Mutating a nanobody against the YtrA repressor

The target is the HTH-type transcriptional repressor YtrA from Streptomyces: MVVFRIERRSGMPAYLQIVHQVEQALRMGALAEGDKLPTAAQVAATTKVNPNTTLKAYRELERLELVEVRQGSGTFITRSLATPQTAPESPLRGRLGEWMREAREQGMTADDVTTLFDTVLGEAYPGIAPRPAHVPAN

The starting nanobody, numbered sequentially rather than by an antibody scheme, is: EVQLQASGGGLVQAGGSLRLSCAASRSIIRSGISGWYRQAPGKQRELVASITSSGLTYYPDSVKGRFAISRDNAENTVYLQMNSLKPEDTAVYYCNTGSNLGRPFWGQGTQVTVSS

Structure prediction before any mutation:
Amino acid sequence: MVVFRIERRSGMPAYLQIVHQVEQALRMGALAEGDKLPTAAQVAATTKVNPNTTLKAYRELERLELVEVRQGSGTFITRSLATPQTAPESPLRGRLGEWMREAREQGMTADDVTTLFDTVLGEAYPGIAPRPAHVPAN
Amino acid sequence: EVQLQASGGGLVQAGGSLRLSCAASRSIIRSGISGWYRQAPGKQRELVASITSSGLTYYPDSVKGRFAISRDNAENTVYLQMNSLKPEDTAVYYCNTGSNLGRPFWGQGTQVTVSS
């Protein structure tokens, strides 16, 4: 189930943020064809976004042919945007999952994993800005 | 190496046009939402254009109809066409692409100066 997060200080309209987060979830394989989106009421409960804003986002997604409304049942994903590298079946994703499991077995906390990932990410992709407030100061 | 580079700024007379570009060395820009921001001295950075990965665009009223954002996925480049420029458009312009992991990539700023 996707949970939307709305950044109010960005100047970006909330409906556009919702569209973007659905697009990203589709690309990362977190939403797949046939999955149901949260109702506008459910989104309002978690984000305080006006339900009409959520409905506007869903109309844009339908115009993009990414979702469809099924009367009385909700709004459903009709197309995947996942790539071979990001799909749930991807070998890269599988190895990352095995690594995460091993790290937890070795006693690493979620914060330890996040810090290590950011460190290795910066080594592999020089020039990426570090995450604010979660990168250890050394 | 991933680098975001904003370019195309300069000095232009009011009523003129400039085209800014923001290029990355890798194709990660095309999978995220991209935006152009500007910051004038003493003011907060403000969004002036955005485009989603599926091509949905947004502009605030201050620039709507004068600015146009576009993306060339083959070139890993986002463009901002600025027309009918006004002195109040004078600012440092930044590009940004938000993508996976909630980590936006900020572009370098490019100065735009509009003389009256």

Every structure and outcome here is a computational prediction, not a laboratory measurement.

The first trial makes I33T in CDR1, and binding is likely to be comparable. The binder's Ile33 lies against the target's Met12, Leu16 and His20, while threonine keeps only His20 and hydrogen-bonds to it. That bond, with some new CDR3 contacts, may offset the lost hydrophobic surface. The starting design remains the parent sequence.

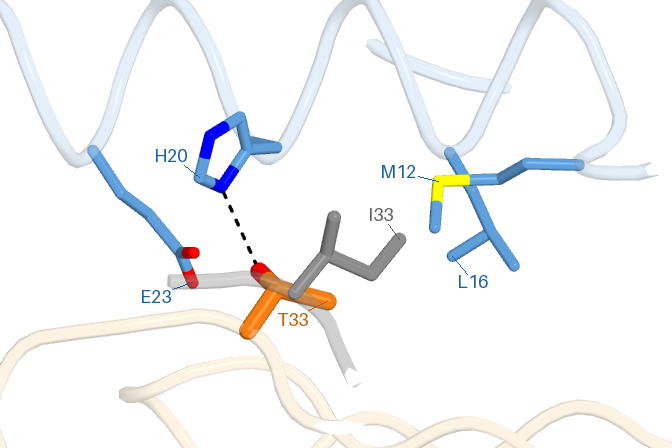
I33T near the target's Met12, Leu16, His20 and Glu23, with the old side chain gray, the new one orange and target residues blue. Each close-up shows one of several predicted models, with close polar atoms joined by dashes; the text counts only contacts that most of the models share.

P104R, in CDR3, greatly improves predicted affinity. Proline makes no lasting contact and arginine only grazes the target's Met12, so direct contacts hardly explain the gain. However, the binder's Asn100 now hydrogen-bonds to the target's Gln17 and His20, which suggests that removing the rigid proline lets the loop settle differently. P104R enters the parent sequence.

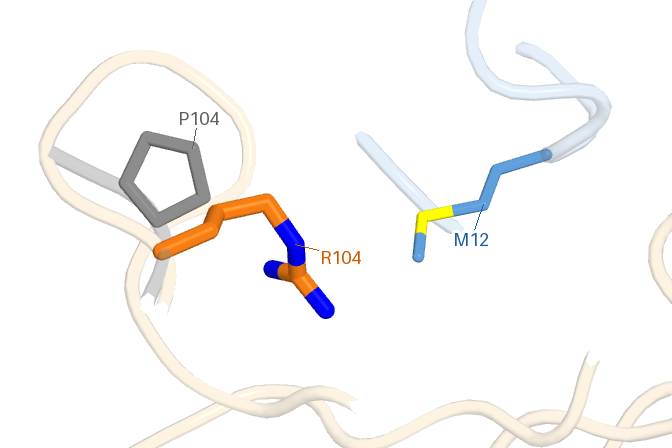
P104R with the target's Met12.

Next door, R103G is a large predicted regression from the parent sequence. Arg103 rests against the target's Ile128 and Arg131, and glycine holds on to neither. Contacts also disappear in CDR1 and CDR2, so losing this side chain may loosen CDR3 enough to disturb the wider fit.

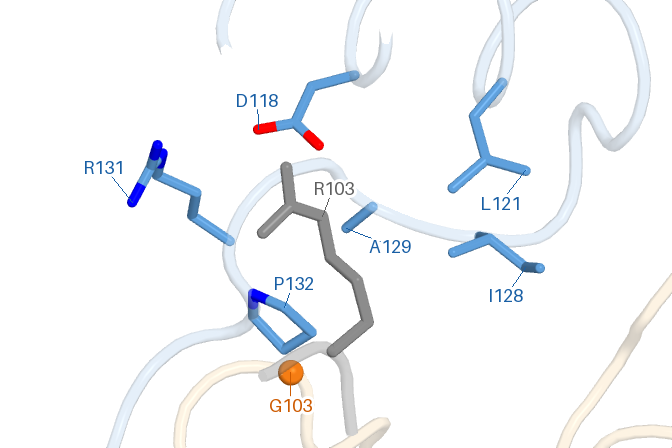
R103G among the target's Asp118, Leu121, Ile128, Ala129, Arg131 and Pro132.

Should the binder carry Y58L in CDR2, its affinity is expected to fall sharply. Tyr58 covers the target's Pro13 and Leu16, whereas the leucine variant cannot be placed on the target with confidence. Hydrophobicity alone seems insufficient here, perhaps because a flat ring stacks well against proline.

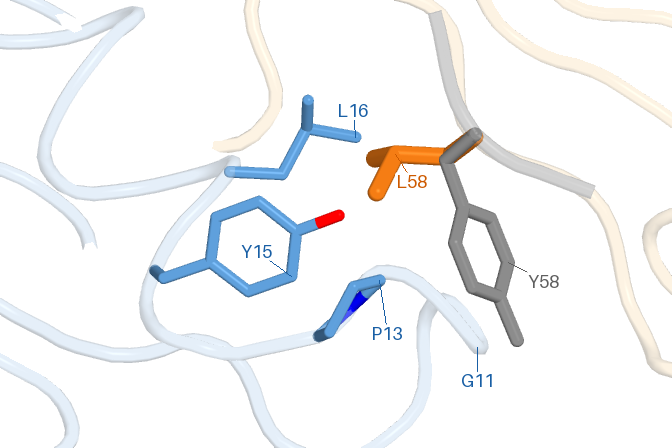
Y58L, laid onto the earlier design's pose, near the target's Gly11, Pro13, Tyr15 and Leu16.

With S99Y in CDR3, binding is likely to stay much the same. Serine only brushes the target's His20 and Gln24, and tyrosine makes backbone hydrogen bonds with both. The pose shifts, bringing the binder's Leu101 against the target's Gln17 but removing the contacts of the binder's Asn100. The exchange looks even, and serine stays.

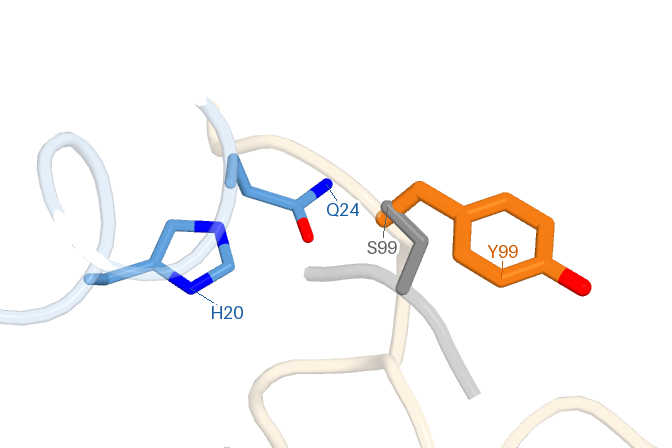
S99Y beside the target's His20 and Gln24.

R103V leaves predicted affinity about as it is. Valine gives up the target's Ile128 and Arg131 for Pro130, and the binder's Ser99 and Leu101 again gain contacts as Asn100 loses them. Taken with the glycine result, this suggests that position 103 needs some side-chain bulk or backbone restraint, but no positive charge. The parent sequence keeps arginine.

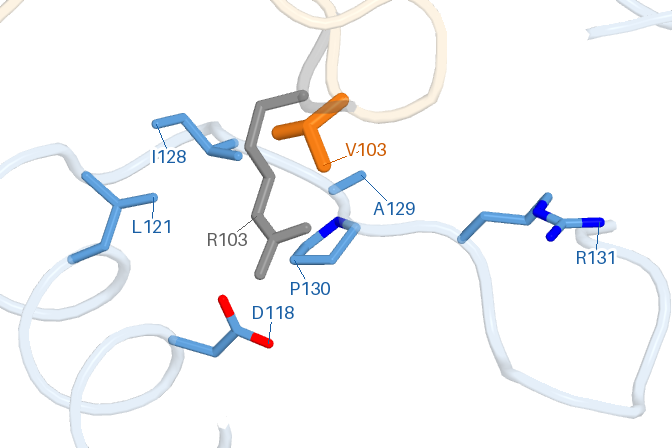
R103V among the target's Asp118, Leu121, Ile128, Ala129, Pro130 and Arg131.

S54R, in CDR2, brings no real predicted change from the parent sequence. Ser54 hydrogen-bonds to the target's Glu23 and touches Leu64. Arginine loses the bonds but lies along both residues and reaches the target's Leu81, bringing its charge near the target's Arg79. The added surface plausibly balances the lost bonds and the repulsion, and the mutation is not kept.

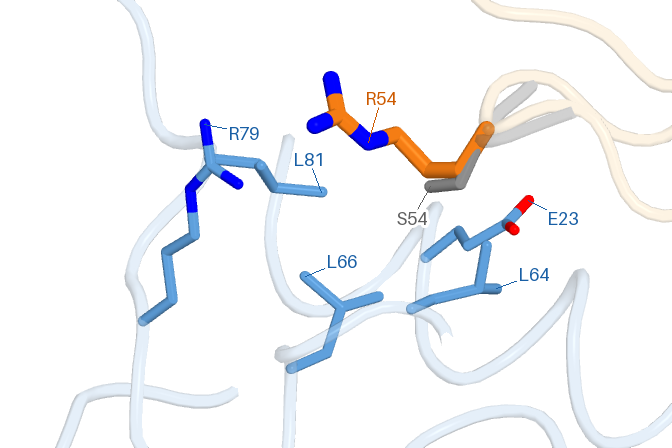
S54R near the target's Glu23, Leu64, Leu66, Arg79 and Leu81.

Should CDR1 carry S31G, affinity is expected to rise. Serine is in only glancing contact with the target's His20 and Arg27, and glycine is just as peripheral, adding a graze of Gln24. The gains lie elsewhere: the binder's Leu56 meets the target's Tyr15, Arg103 meets the target's Asp118, and Arg104 pairs its backbone with the target's Ala129. Glycine's small size or flexibility may let the nanobody seat better. S31G joins the parent sequence.

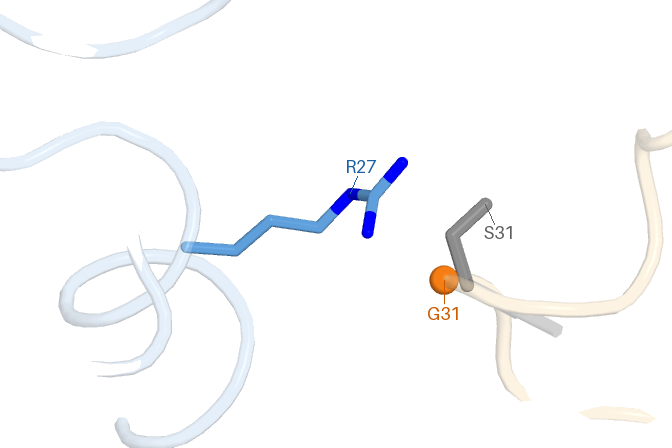
S31G beside the target's Arg27.

If S54D is made, binding is likely to be much poorer. Where serine hydrogen-bonds to the target's Glu23, aspartate would set one carboxylate beside another. No reliable pose emerges, so repulsion is an inference, but it fits the tolerance of arginine at this position.

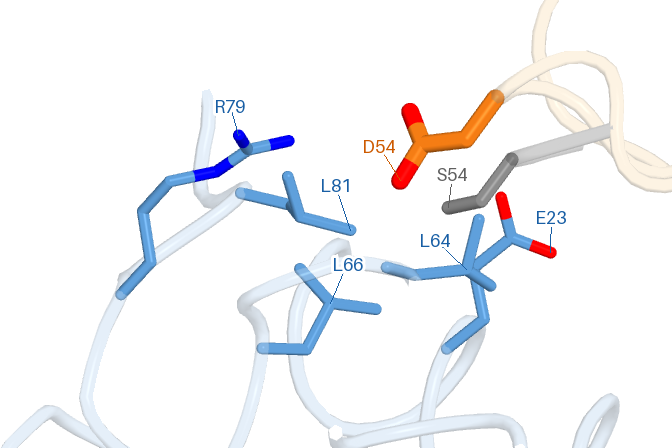
S54D near the target's Glu23, Leu64, Leu66, Arg79 and Leu81.

Y58R greatly weakens predicted affinity. As with leucine, the ring covering the target's Pro13 and Leu16 is gone and the pose becomes uncertain. A flexible, charged side chain is probably a poor match for this nonpolar patch, and the two results together point to a need for tyrosine's shape.

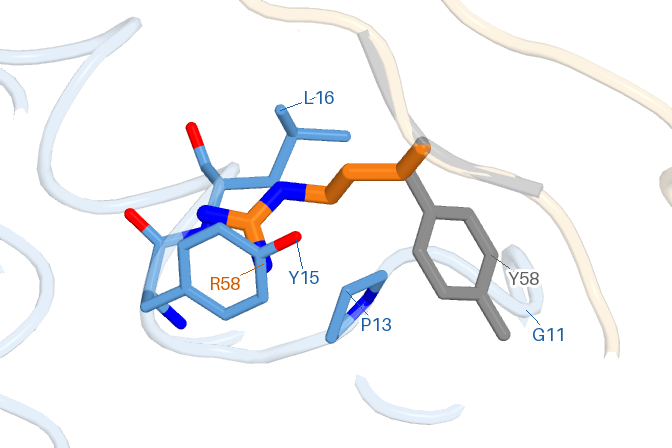
Y58R, laid onto the earlier design's pose, near the target's Gly11, Pro13, Tyr15 and Leu16.

S53R, in CDR2, is modelled as a large step back from the parent sequence. Ser53 hydrogen-bonds to the target's Glu23. One might expect arginine to form a salt bridge there, but it lies against the target's Arg27 instead, positive beside positive. The binder's Thr52 and Ser54 also lose hydrogen bonds to Glu23, so the whole cluster appears to suffer.

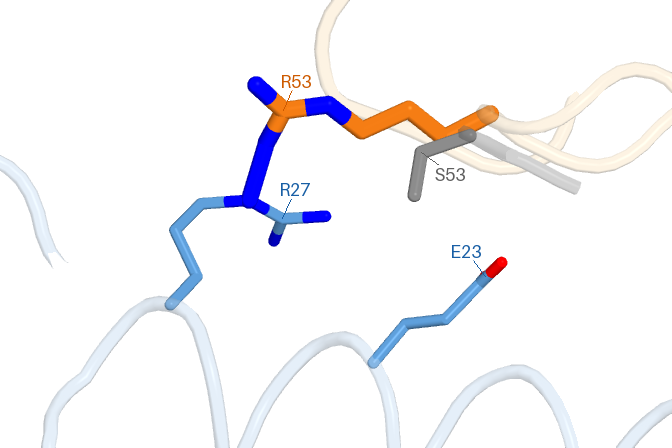
S53R with the target's Glu23 and Arg27.

With T52P in the same loop, affinity is expected to drop steeply. Thr52 touches the target's Leu16 and hydrogen-bonds to Glu23, while the proline variant has no dependable pose. Proline offers neither a hydroxyl nor a backbone NH, and it may distort the turn that presents the binder's Ser53 and Ser54.

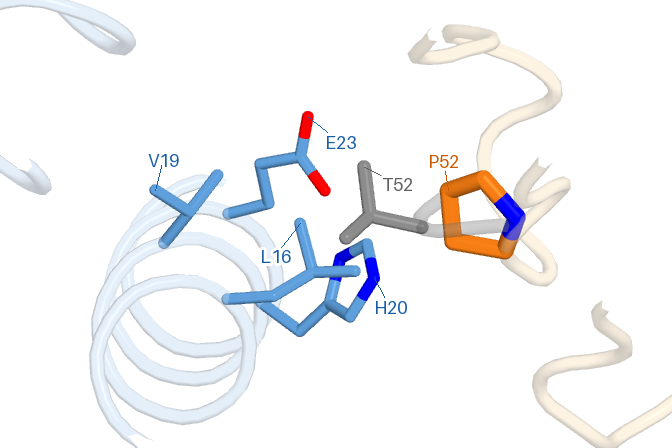
T52P near the target's Leu16, Val19, His20 and Glu23.

If L101I is made in CDR3, binding is likely to be similar. Both isomers lean on the target's Arg5 and Gln21, although the binder's Ser99 loses a hydrogen bond to the target's Gln24. The branching of the side chain seems to matter little, and leucine stays.

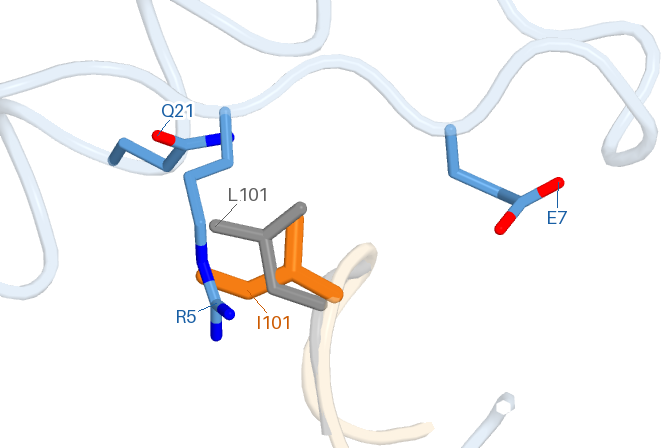
L101I near the target's Arg5, Glu7 and Gln21.

L101S, at the same position, weakens predicted affinity severely. Serine loses the target's Gln21 and only skims Arg5 and Pro132, while the binder's Leu56, Ser99 and Asn100 also shed contacts. Although arginine and glutamine are polar, their carbon stems offer a nonpolar surface, which leucine and isoleucine are presumably large enough to cover.

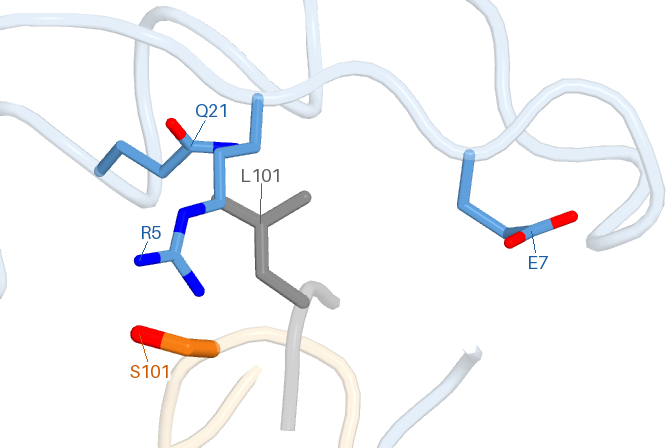
L101S near the target's Arg5, Glu7 and Gln21.

G102D, in CDR3, is a predicted improvement on the parent sequence. Glycine hardly reaches the target's Arg131 and Pro132. In a shifted pose, aspartate forms a salt bridge with the target's Arg5 and pairs its backbone with Ala133, apparently outweighing the nearby negative charge of the target's Glu7. The binder's Asn100 loses its contacts, but Ser99 gains a hold on the target's His20 and Gln24, and Ser50 meets the target's Met12. G102D is carried forward.

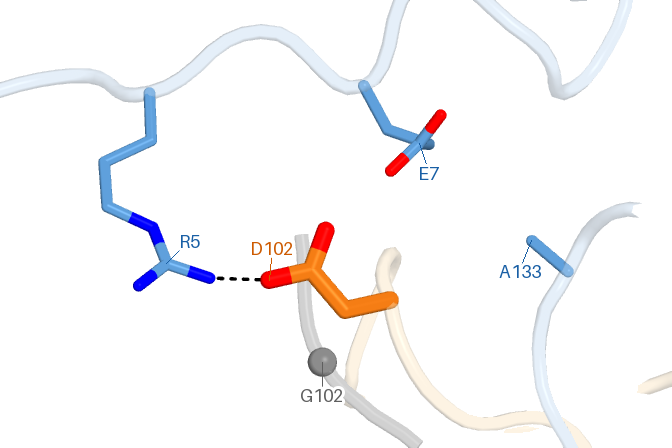
G102D with the target's Arg5, Glu7 and Ala133, the old binder laid onto the new pose.

Should the binder carry T52I, its affinity is expected to fall. Isoleucine finds the target's Val19 and His20, but gives up threonine's contact with Leu16 and its hydrogen bond to Glu23. The binder's Ser53 loses its backbone bond to Glu23 too. A new bond from the binder's Gly31 to the target's Arg27 does not make up the difference, and, as with proline, the missing hydroxyl is a plausible cause.

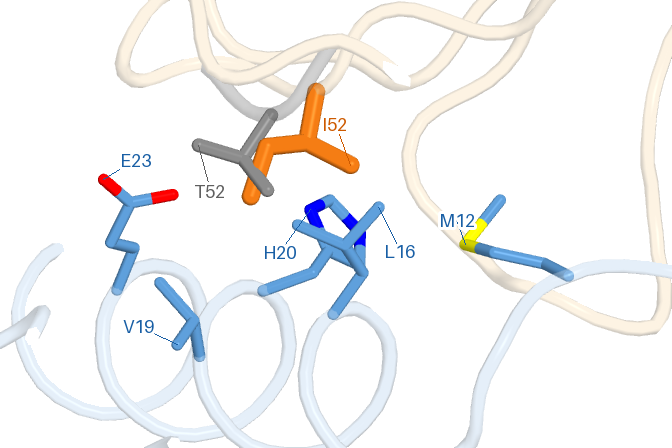
T52I near the target's Met12, Leu16, Val19, His20 and Glu23.

If S99D is made, binding is likely to be far poorer. Ser99 by now makes a backbone hydrogen bond with the target's His20, and both bonds to and rests against Gln24. Aspartate retains only backbone bonds to these two. Further along CDR3, the binder's Asp102 and Arg104 lose their backbone pairing with the target's Ala133 and Arg131, despite some new packing nearby. Since tyrosine was tolerated in an earlier parent sequence, charge is a likelier problem than size.

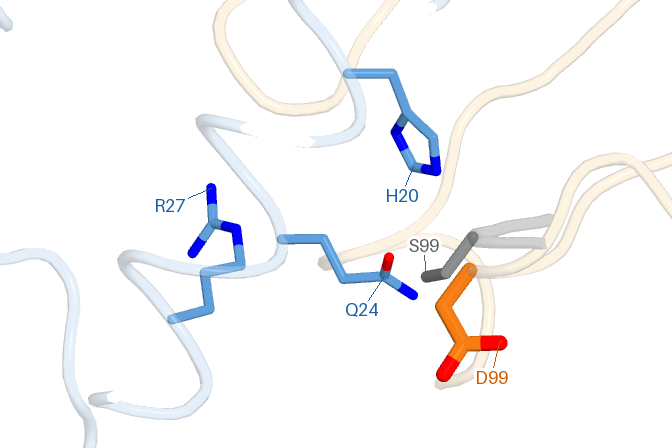
S99D near the target's His20, Gln24 and Arg27.

The best design overall carries S31G/G102D/P104R, has a confidently modelled interface, and is predicted to bind far better than the start: EVQLQASGGGLVQAGGSLRLSCAASRSIIRGGISGWYRQAPGKQRELVASITSSGLTYYPDSVKGRFAISRDNAENTVYLQMNSLKPEDTAVYYCNTGSNLDRRFWGQGTQVTVSS

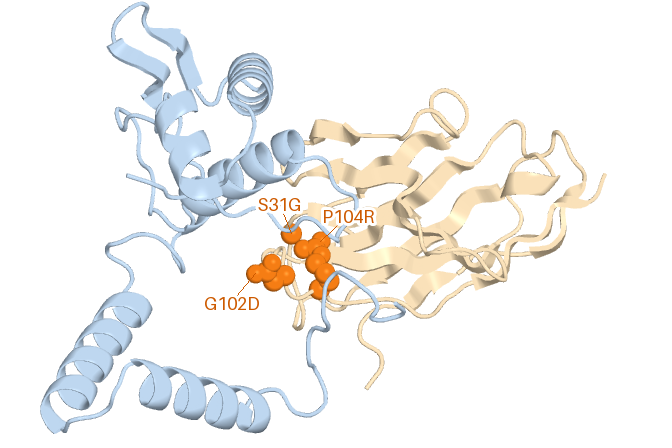
The whole final complex, with the target pale blue, the binder pale orange and side chains that differ from the start as orange spheres.

The predictions favor a binder that covers the target's nonpolar patch at Met12, Pro13 and Leu16 while hydrogen-bonding to Glu23 on the adjoining helix. CDR2 does much of this, with an aromatic ring at 58, leucine at 56 and small hydroxyl side chains at 52, 53 and 54, of which only 54 tolerates a tested replacement. In CDR1, isoleucine or threonine serves at 33, and glycine is preferred to serine at 31.

In CDR3, they favor a neutral residue at 99 facing the target's His20 and Gln24, a bulky aliphatic one at 101 against the target's Gln21, and aspartate at 102 for the target's Arg5. Arginine or valine suits 103, and arginine is preferred to proline at 104, where the backbone pairs with the target's C-terminal loop. They disfavor negative charge at 54 or 99, arginine at 53 beside the target's Arg27, losing the hydroxyl at 52 or the ring at 58, and shrinking 101 to serine or 103 to glycine.